Substitutions in a minibinder against a DUF721 domain-containing protein

The target was a DUF721 domain-containing protein from Comamonadaceae.

Target sequence: MNAHTSRQHLPLSLQEAAQASPVLAHLSELSRESQARLLAIRPILPAVLHPAVLAGPIEGRNWCLIVKNNAAAAKIRQLLPAFETRLRSQGLPVDSIRIKVQSPAN

Starting binder sequence: SSSLSEEEIEEYIEEFEEAIREQLKILYKVLGITEKEKEEAEEQVLQYLFNFEVYVEKNGLLGEEGFDKLVDEMARVIIKSILEERKQ

Computed backbone of the complex, before any changes:
């Protein structure tokens, strides 16, 4: 595992994204940053809620969580202060966490 | 920059979503992507779309060449990520 994560073995998709399109490189970085934060809080997120949460958009230190239903959102909203504390301790601080409930589409 | 309505942005993002999913469908068939792997790709598609929507709100629409290039490159990045996880 660690030998495969050396600088010489970085996934080609990330390197290709950075060279092929500035927009894609930017979106890939934002996705990585948001996913890293979701992974950091998962240990304190009740396991039953894991499938209901997706990493959402991130703008600087303003993070959004996408939540699949209102019941899950209500529970997650109560945990936000703990998430912020956890993220700070993990070196991934945020200024805010917004919750967006997956709205009805078309 | 032009003043885009929420409806115009939503329609544009839906058009992009259709394009990326069409591209991925072709790649899934060619590369034998499993149903589990398609679920993982779906999560990545959603993450990219949410970020792209914010990008479009701030920066406006891409040109036709930019749209097509982004669709192609994003699909390839998602697929490469899936294939790399297959290898562990």
């Amino acid at each position: 595992m660690n030998a495969h994560t050396s600088r010489q073995h970085l996934p080609l998709s990330l390197q290709e994204a950075a060279q092929a399109s500035p927009v894609l490189a930017h979106l890939s970085e934002l996705s990585r940053e948001s996913q890293a934060r979701l992974l950091a809080i998962r240990p304190i997120l009740p396991a039953v809620l894991h499938p209901a949460v997706l990493a959402g958009p991130i703008e600087g230190r303003n993070w959004c969580l996408i939540v699949k239903n209102n019941a899950a959102a209500a529970k997650i909203r109560q945990l936000l202060p703990a998430f912020e504390t956890r993220l700070r301790s993990q070196g991934l601080p945020v200024d805010s966490i917004r919750i967006k409930v997956q709205s009805p589409a078309n | 920059s032009s003043s885009l309505s929420e409806e115009e942005i939503e329609e544009y993002i839906e058009e992009f979503e259709e394009a990326i999913r069409e591209q991925l469908k072709i790649l899934y068939k060619v590369l034998g992507i499993t149903e589990k792997e398609k679920e993982e790709a779906e999560e990545q598609v959603l993450q990219y779309l949410f970020n792209f929507e914010v990008y479009v709100e701030k920066n406006g629409l891409l040109g036709e060449e930019g749209f097509d290039k982004l669709v192609d490159e994003m699909a390839r990045v998602i697929i490469k990520s899936i294939l790399e996880e297959r290898k562990q």

All structures and outcomes described here were predicted by a model, and none was measured in an experiment.

1. Predicted binding after Phe50→Ile/Asn51→Ile/Glu84→Trp deteriorated. On the binder's second helix, Ile50 still lay against target Pro57 and Ile66, while Ile51 touched target Leu27, Leu30 and Ser31 but could not make the asparagine's hydrogen bond to Ser31. Position 84 stayed out of the interface. Losing either the ring or the hydrogen bond could have been responsible, and the starting design remained the parent.

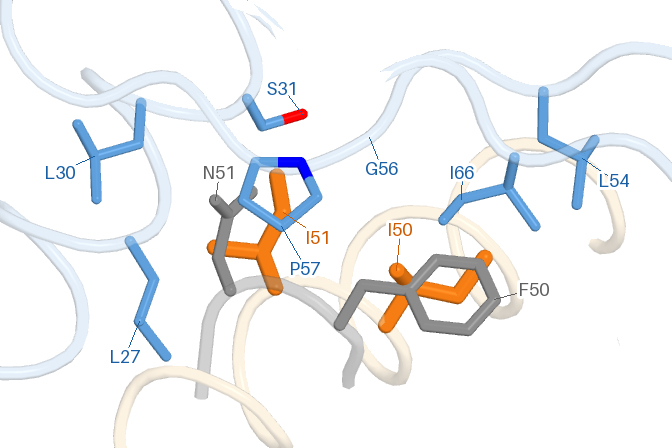
Asn51→Ile and Phe50→Ile near target Leu30, Ser31, Pro57 and Ile66, with old side chains gray, new ones orange and target residues blue. These views use one predicted model apiece and draw its polar contacts as dashes; the text follows the consensus of the predictions, so the two can differ.

2. Arg76→Lys seemed binding-neutral in the model. The binder shifted on the target, but neither basic side chain found a lasting partner from this third-helix position, and the arginine stayed.

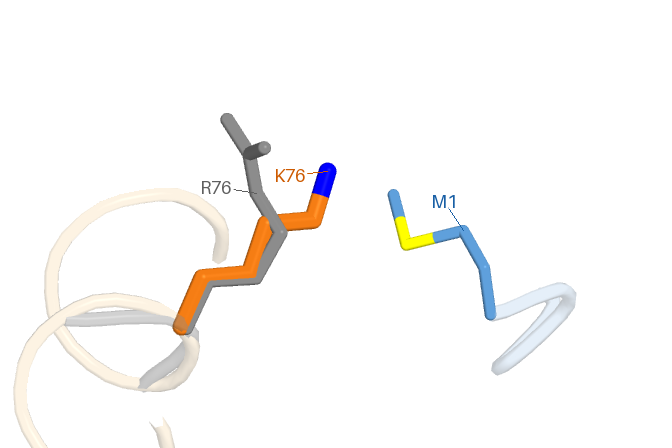
Arg76→Lys with target Met1, the old binder superimposed on the new pose.

3. With Gln47→Trp in place, predicted binding fell sharply. The parent's glutamine, on the second helix, had hydrogen-bonded to target Gln35. The variant could not be placed reliably, so it is only an inference that the indole was too bulky for this polar site.

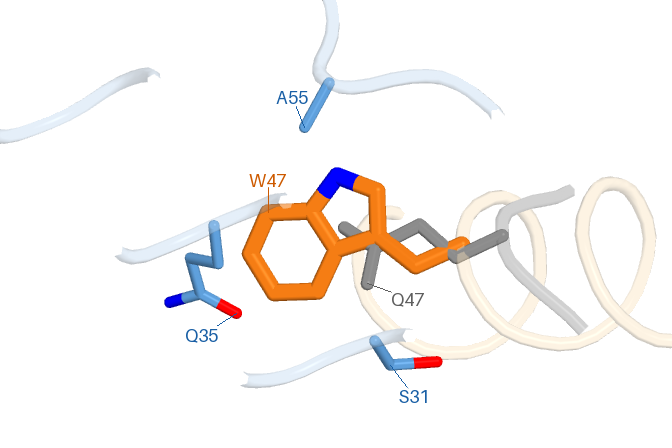
Gln47→Trp with target Ser31, Gln35 and Ala55.

4. The Phe50→Arg variant was predicted to bind less strongly than the parent. Arginine still reached target Pro57 and Ile66, though the binder moved. A flexible, charged side chain probably covered this nonpolar patch less well than the flat phenyl ring.

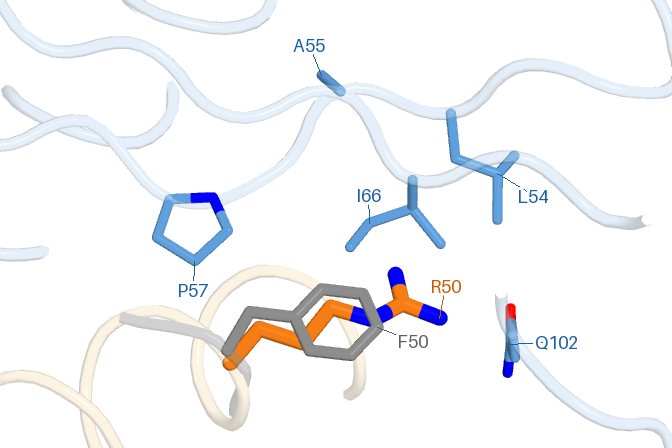
Phe50→Arg beside target Leu54, Pro57 and Ile66.

5. After Gln47→His/Val77→Arg/Lys80→Thr, the computed affinity was lower. His47 exchanged the hydrogen bond to target Gln35 for bonds to Ser31 and the Ala55 backbone. On the third helix, Val77 had only grazed the target, whereas Arg77 lay on target Leu24 and bonded to Ser28, but also came close to target Arg32. That repulsion may have outweighed the new bonds, though it was not tested alone. Position 80 had no stable contact either way.

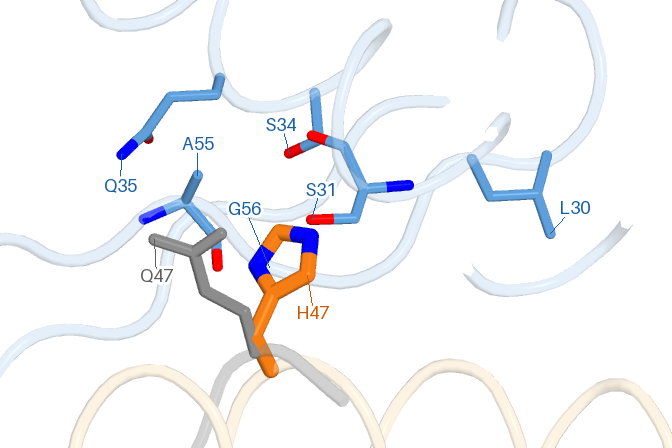
Gln47→His among target Ser31, Gln35 and Ala55.

6. The binder was altered by Glu6→Pro/Met74→Ile/Lys80→Ser, and its modelled grip was kept much as it was. Met74 had rested on target Leu24; the shorter isoleucine only brushed Leu24 and Leu27, while binder Leu70 gained contact with the latter, perhaps in compensation. Positions 6 and 80 did not engage the target. None of these substitutions was kept.

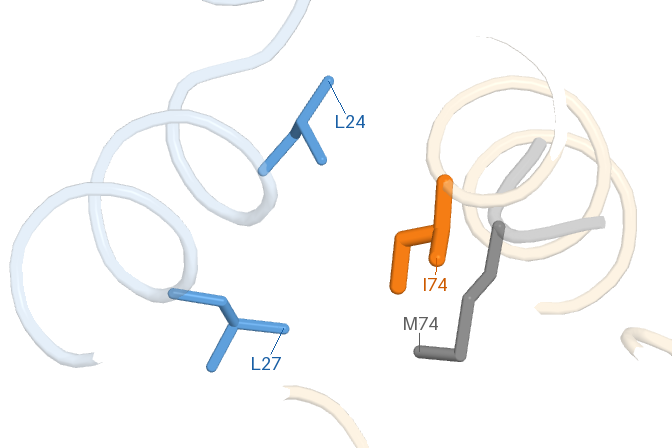
Met74→Ile beside target Leu24 and Leu27.

7. Predicted binding after Glu73→Leu improved. The third-helix glutamate had touched target Ala20, and leucine covered both Ala17 and Ala20. Alanine methyl groups offer a carboxylate no partner, so a hydrocarbon side chain was plausibly the better match. Elsewhere, binder Leu31 met target Pro11, and binder Asn51 gained packing against target Pro57 and a hydrogen bond to the Ile58 backbone. This variant became the parent.

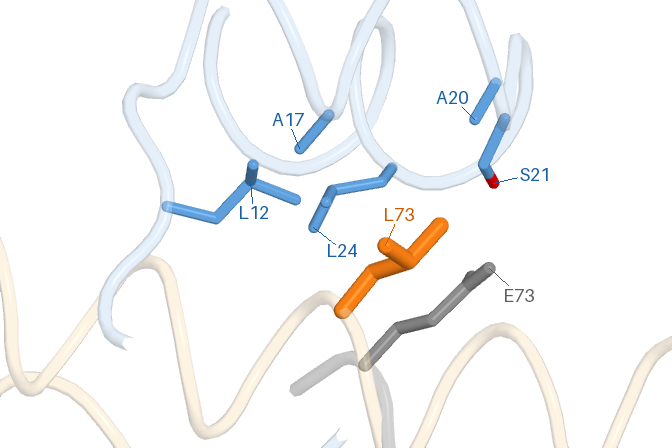
Glu73→Leu facing target Ala17, Ala20 and Leu24.

8. Leu27→Tyr/Tyr48→Lys/Leu62→Met seemed to hurt predicted binding badly, and no dependable arrangement of the complex emerged. Binder Leu27 and Leu62 had been peripheral, but Tyr48, on the second helix, had lain across target Leu24, Leu27 and Ser28 and hydrogen-bonded to the serine. I suspect the charge placed against those leucines, although this step cannot separate the substitutions.

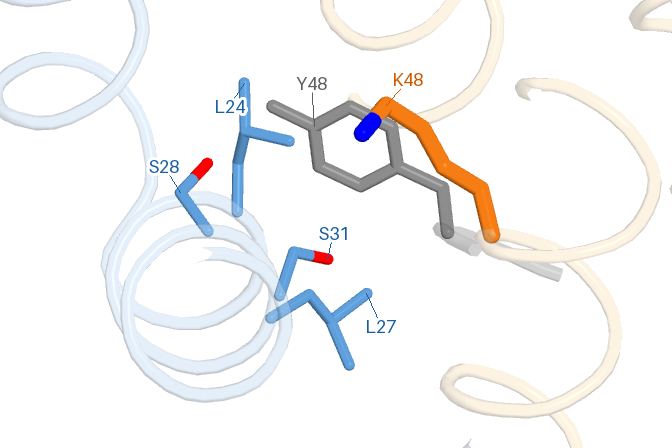
Tyr48→Lys with target Leu24, Leu27 and Ser28.

9. With Leu31→Tyr in place, computed binding stayed level. This first-helix residue kept its contact with target Pro11 and added a hydrogen bond to the His9 backbone. A bond to a loop may do little more than replace one to water. The parent retained leucine.

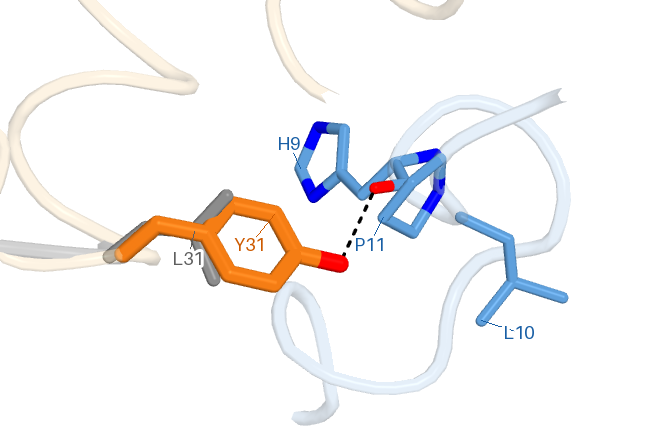
Leu31→Tyr beside target His9, Leu10 and Pro11.

10. The Val77→Ala variant was expected to bind less strongly than the parent. Both side chains touched target Leu14, and binder Lys80 even gained a contact with target Ser13, so the contacts alone do not explain the loss. Alanine presumably buried less nonpolar surface against the leucine.

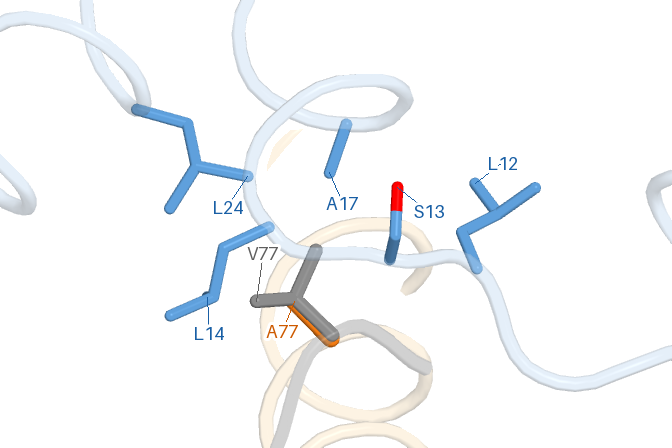
Val77→Ala near target Ser13, Leu14 and Ala17.

11. After Asn51→Gln, the predicted affinity was higher. Glutamine preserved the packing against target Leu30 and Pro57 and the hydrogen bond to the Ile58 backbone, gave up the bond to Ser31, and reached target Leu27. The extra methylene apparently let it fit better between the target's helix and strand while keeping an amide for the backbone. Although binder Lys69 lost touch with target Ala20, Gln51 was carried forward with Leu73.

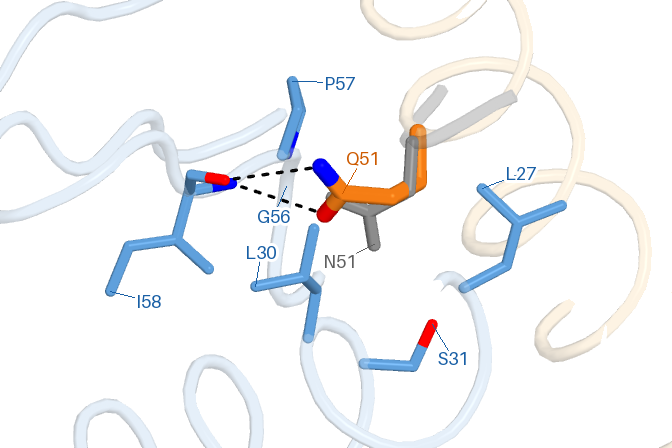
Asn51→Gln among target Leu27, Leu30, Pro57 and Ile58.

12. The parent was altered by Leu31→Tyr/Lys80→Ser/Ser81→Glu, which left its predicted grip about the same. Tyr31 again bonded to the backbone of target His9. Ser80 kept the lysine's contacts with target Pro11 and Leu12 and added a bond to the Leu12 backbone, while position 81 stayed uninvolved. Binder Lys69 regained target Ala20, but binder Arg76 lost a bond to the target's Arg7 backbone and binder Ile79 left Pro11. Gains and losses may have cancelled, and the parent stood.

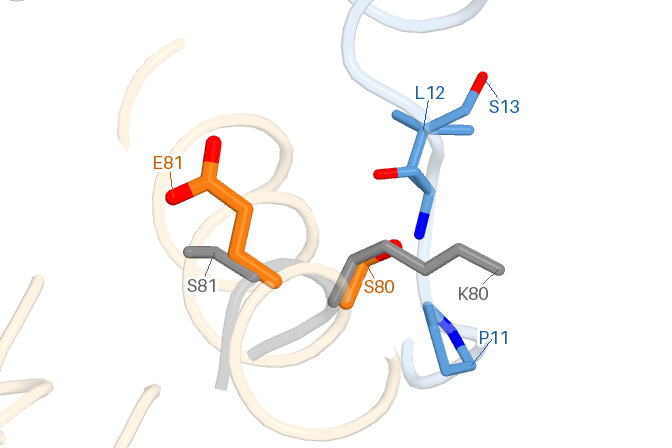
Lys80→Ser and Ser81→Glu near target Pro11, Leu12 and Ser13.

13. Modelled binding after Glu10→Lys/Leu46→Lys/Gln47→Asn deteriorated. Gln47 by now rested on target Ala55, which the shorter asparagine scarcely reached. Lys46 lost the leucine's glancing contact with target Leu54, and position 10 touched nothing consistently. Neighboring contacts rearranged, with binder Phe50 replacing Glu43 on target Leu54 and binder Gln51 trading target Leu27 for Ser31. A poorer seating of the second helix is a reasonable reading.

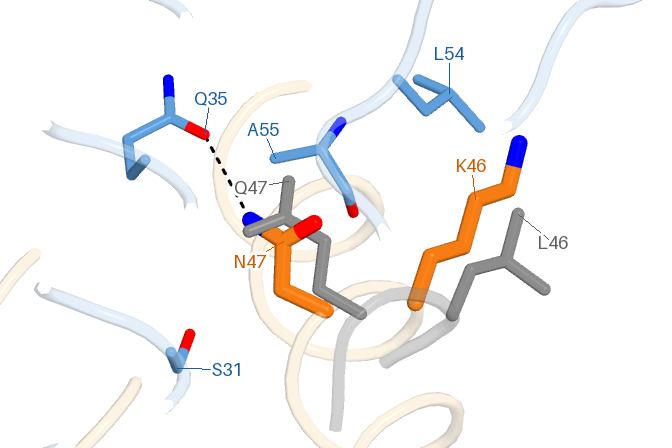
Gln47→Asn and Leu46→Lys near target Gln35, Leu54 and Ala55.

14. Glu10→Lys/Val30→Glu/Met74→Ile seemed to help binding in the model. The new side chains explain little: Lys10 had no lasting partner, Glu30 just brushed target Ser6, and Ile74 touched target Leu24 less than methionine had. The gains lay along the second helix, where Glu43 formed a salt bridge with target Lys68, Leu46 met target Gln102, and Gln47 bonded to the target's Ala55 backbone, while Tyr48 let go of target Leu27 and Ser28. The helix may have settled toward the target's strands, but no single substitution can be credited. All three passed into the parent.

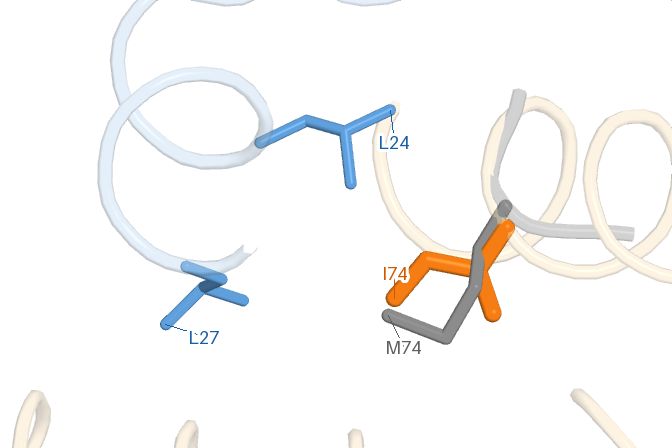
Met74→Ile with target Leu24 and Leu27.

15. With Val54→Tyr in place, predicted binding held level. The second-helix valine had contacted target Pro57 and Glu59, and tyrosine added Ile58. There appeared to be room for a ring but no benefit from it, so valine stayed.

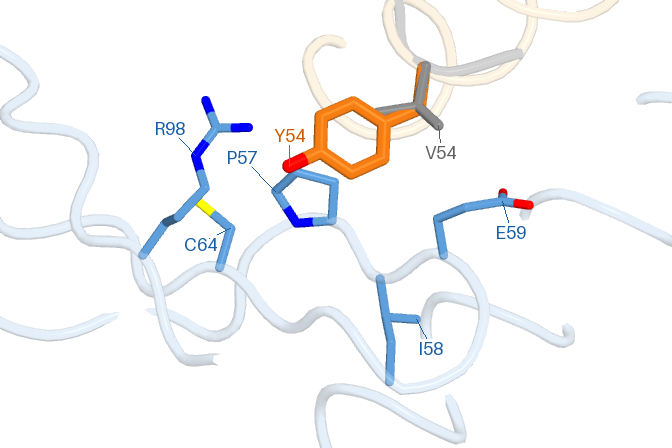
Val54→Tyr beside target Pro57, Ile58 and Glu59.

16. The Leu31→Val/Gln51→Leu/Leu73→Val variant was computed to bind far less strongly than the parent. Leu51 remained against target Leu30 and Pro57 but lost target Leu27 and the Ile58 backbone bond. Val73 exchanged target Ala20 for Leu12, and Val31 lost a faint contact with target Pro11. New contacts elsewhere, including a bond from binder Glu30 to target His9, did not compensate. The missing amide at 51 is a likely contributor, though it was not isolated.

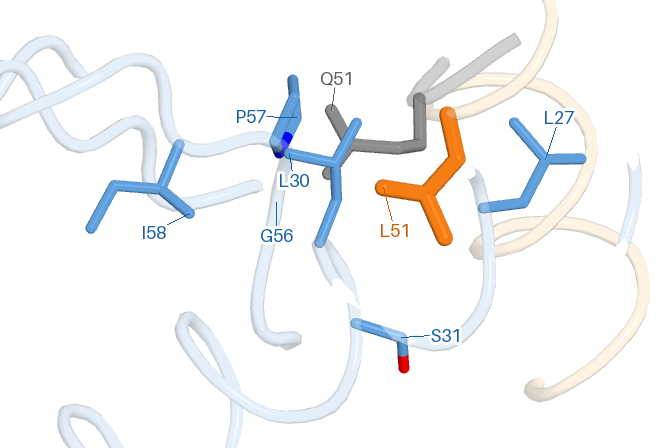
Gln51→Leu among target Leu30, Ser31, Pro57 and Ile58.

17. After Phe50→Leu/Gln51→Phe/Lys80→Val, the expected affinity was much lower. Leu50 retained target Pro57, Ile66 and Lys100, but Phe51 lay against target Ser31, Gly56 and Pro57, without the glutamine's leucine contacts or backbone bond. Val80 lost target Pro11 and Leu12, and binder Leu27 and Arg76 also shed contacts with that loop. Damage in either region could have contributed.

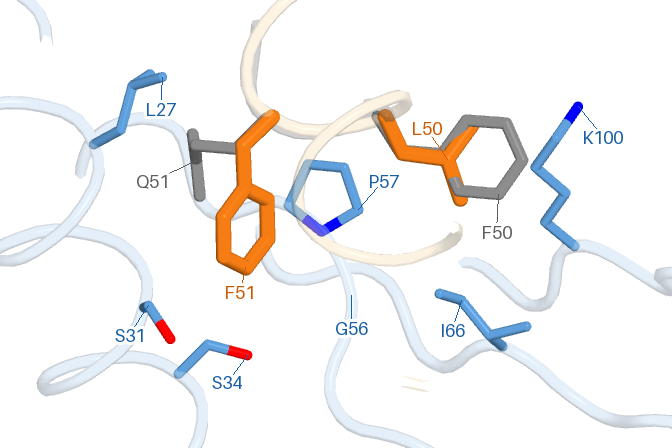
Gln51→Phe and Phe50→Leu near target Ser31, Gly56, Pro57 and Ile66.

18. The binder was altered by Gln51→Trp alone, and its predicted grip was greatly loosened. Like phenylalanine, tryptophan sat on target Ser31, Gly56 and Pro57, giving up target Leu27, Leu30 and the Ile58 backbone bond. Binder Leu73 also came away from target Leu24. This suggests that the site needs a slender hydrogen-bonding side chain, for which aromatic bulk is no substitute.

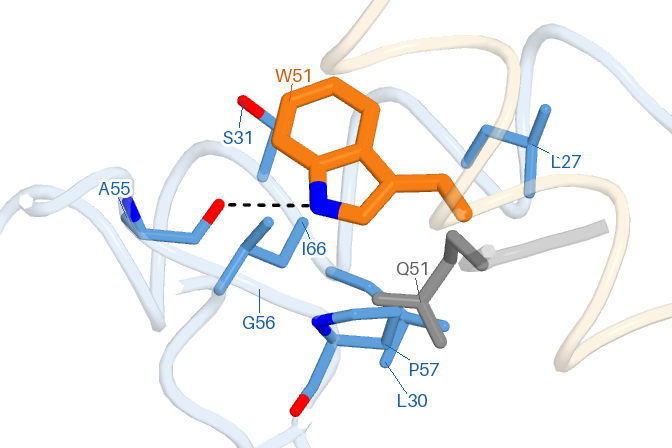
Gln51→Trp among target Leu27, Leu30, Ser31, Gly56 and Pro57.

19. Computed binding after Glu43→Met/Leu46→Met/Leu62→Tyr deteriorated. Met43 still touched target Leu54 but could not form the salt bridge with Lys68, and Met46 had only a marginal hold on target Gln102. Tyr62, in a binder loop, settled more firmly on target Val23, while binder Gln51 lost target Leu27. The broken charge pair is a plausible cause, although the other substitutions may share the blame.

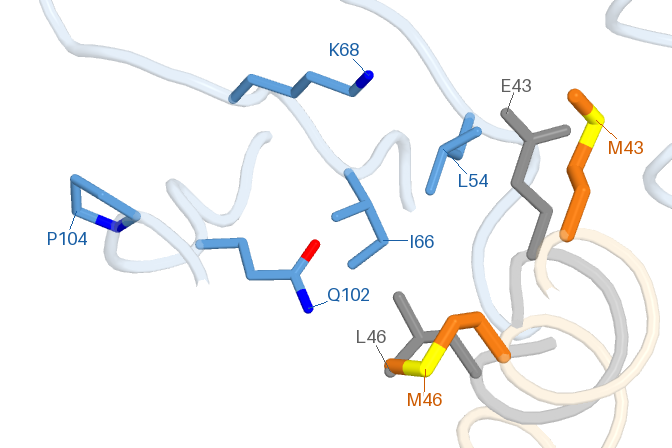
Glu43→Met and Leu46→Met near target Leu54, Lys68 and Gln102.

The best design was the parent from step 14. It carried Glu10→Lys/Val30→Glu/Asn51→Gln/Glu73→Leu/Met74→Ile and was predicted to bind far better than the starting design, with a confidently modelled interface.

Final binder sequence: SSSLSEEEIKEYIEEFEEAIREQLKILYKELGITEKEKEEAEEQVLQYLFQFEVYVEKNGLLGEEGFDKLVDLIARVIIKSILEERKQ

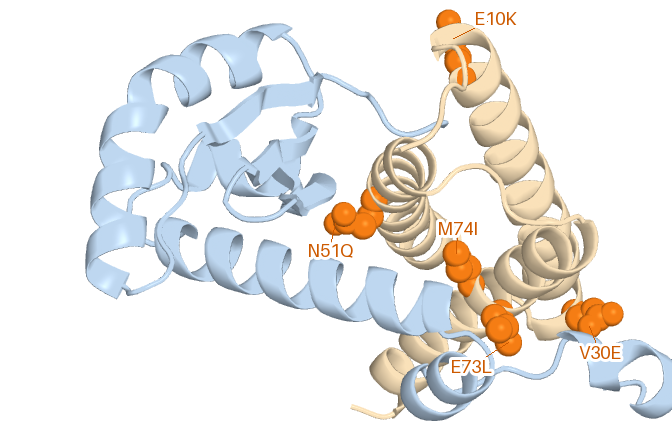
The whole final complex, with the target pale blue, the binder pale orange and side chains that differ from the start as orange spheres.

The predictions favor a binder whose second helix spans the target's helical and strand surfaces. The clearest preference is for glutamine at 51, which lies against target Leu27, Leu30 and Pro57 while hydrogen-bonding to the Ile58 backbone. Beside it, they favor phenylalanine at 50 over target Pro57 and Ile66, and glutamine at 47 within reach of the target's Ala55 backbone. Tyrosine at 48 on target Leu24 and an acid at 43 opposite target Lys68 also look worth keeping, though that evidence comes from combined substitutions. Binder Phe52, Tyr55 and Lys58, the last paired with target Glu59, extend this face but were never varied.

On the third helix, the predictions favor aliphatic side chains of sufficient size: leucine at 73 over target Ala17, Ala20 and Leu24, and valine rather than alanine at 77 against target Leu14. Binder Arg76, Ile79, Lys80 and Leu83 hold the target loop around Pro11. The predictions argue against tryptophan at 47, aromatic or purely hydrophobic residues at 51, and charges facing the nonpolar patches at 50 and 73, and they give no reward for extra contacts from tyrosine at 31 or 54.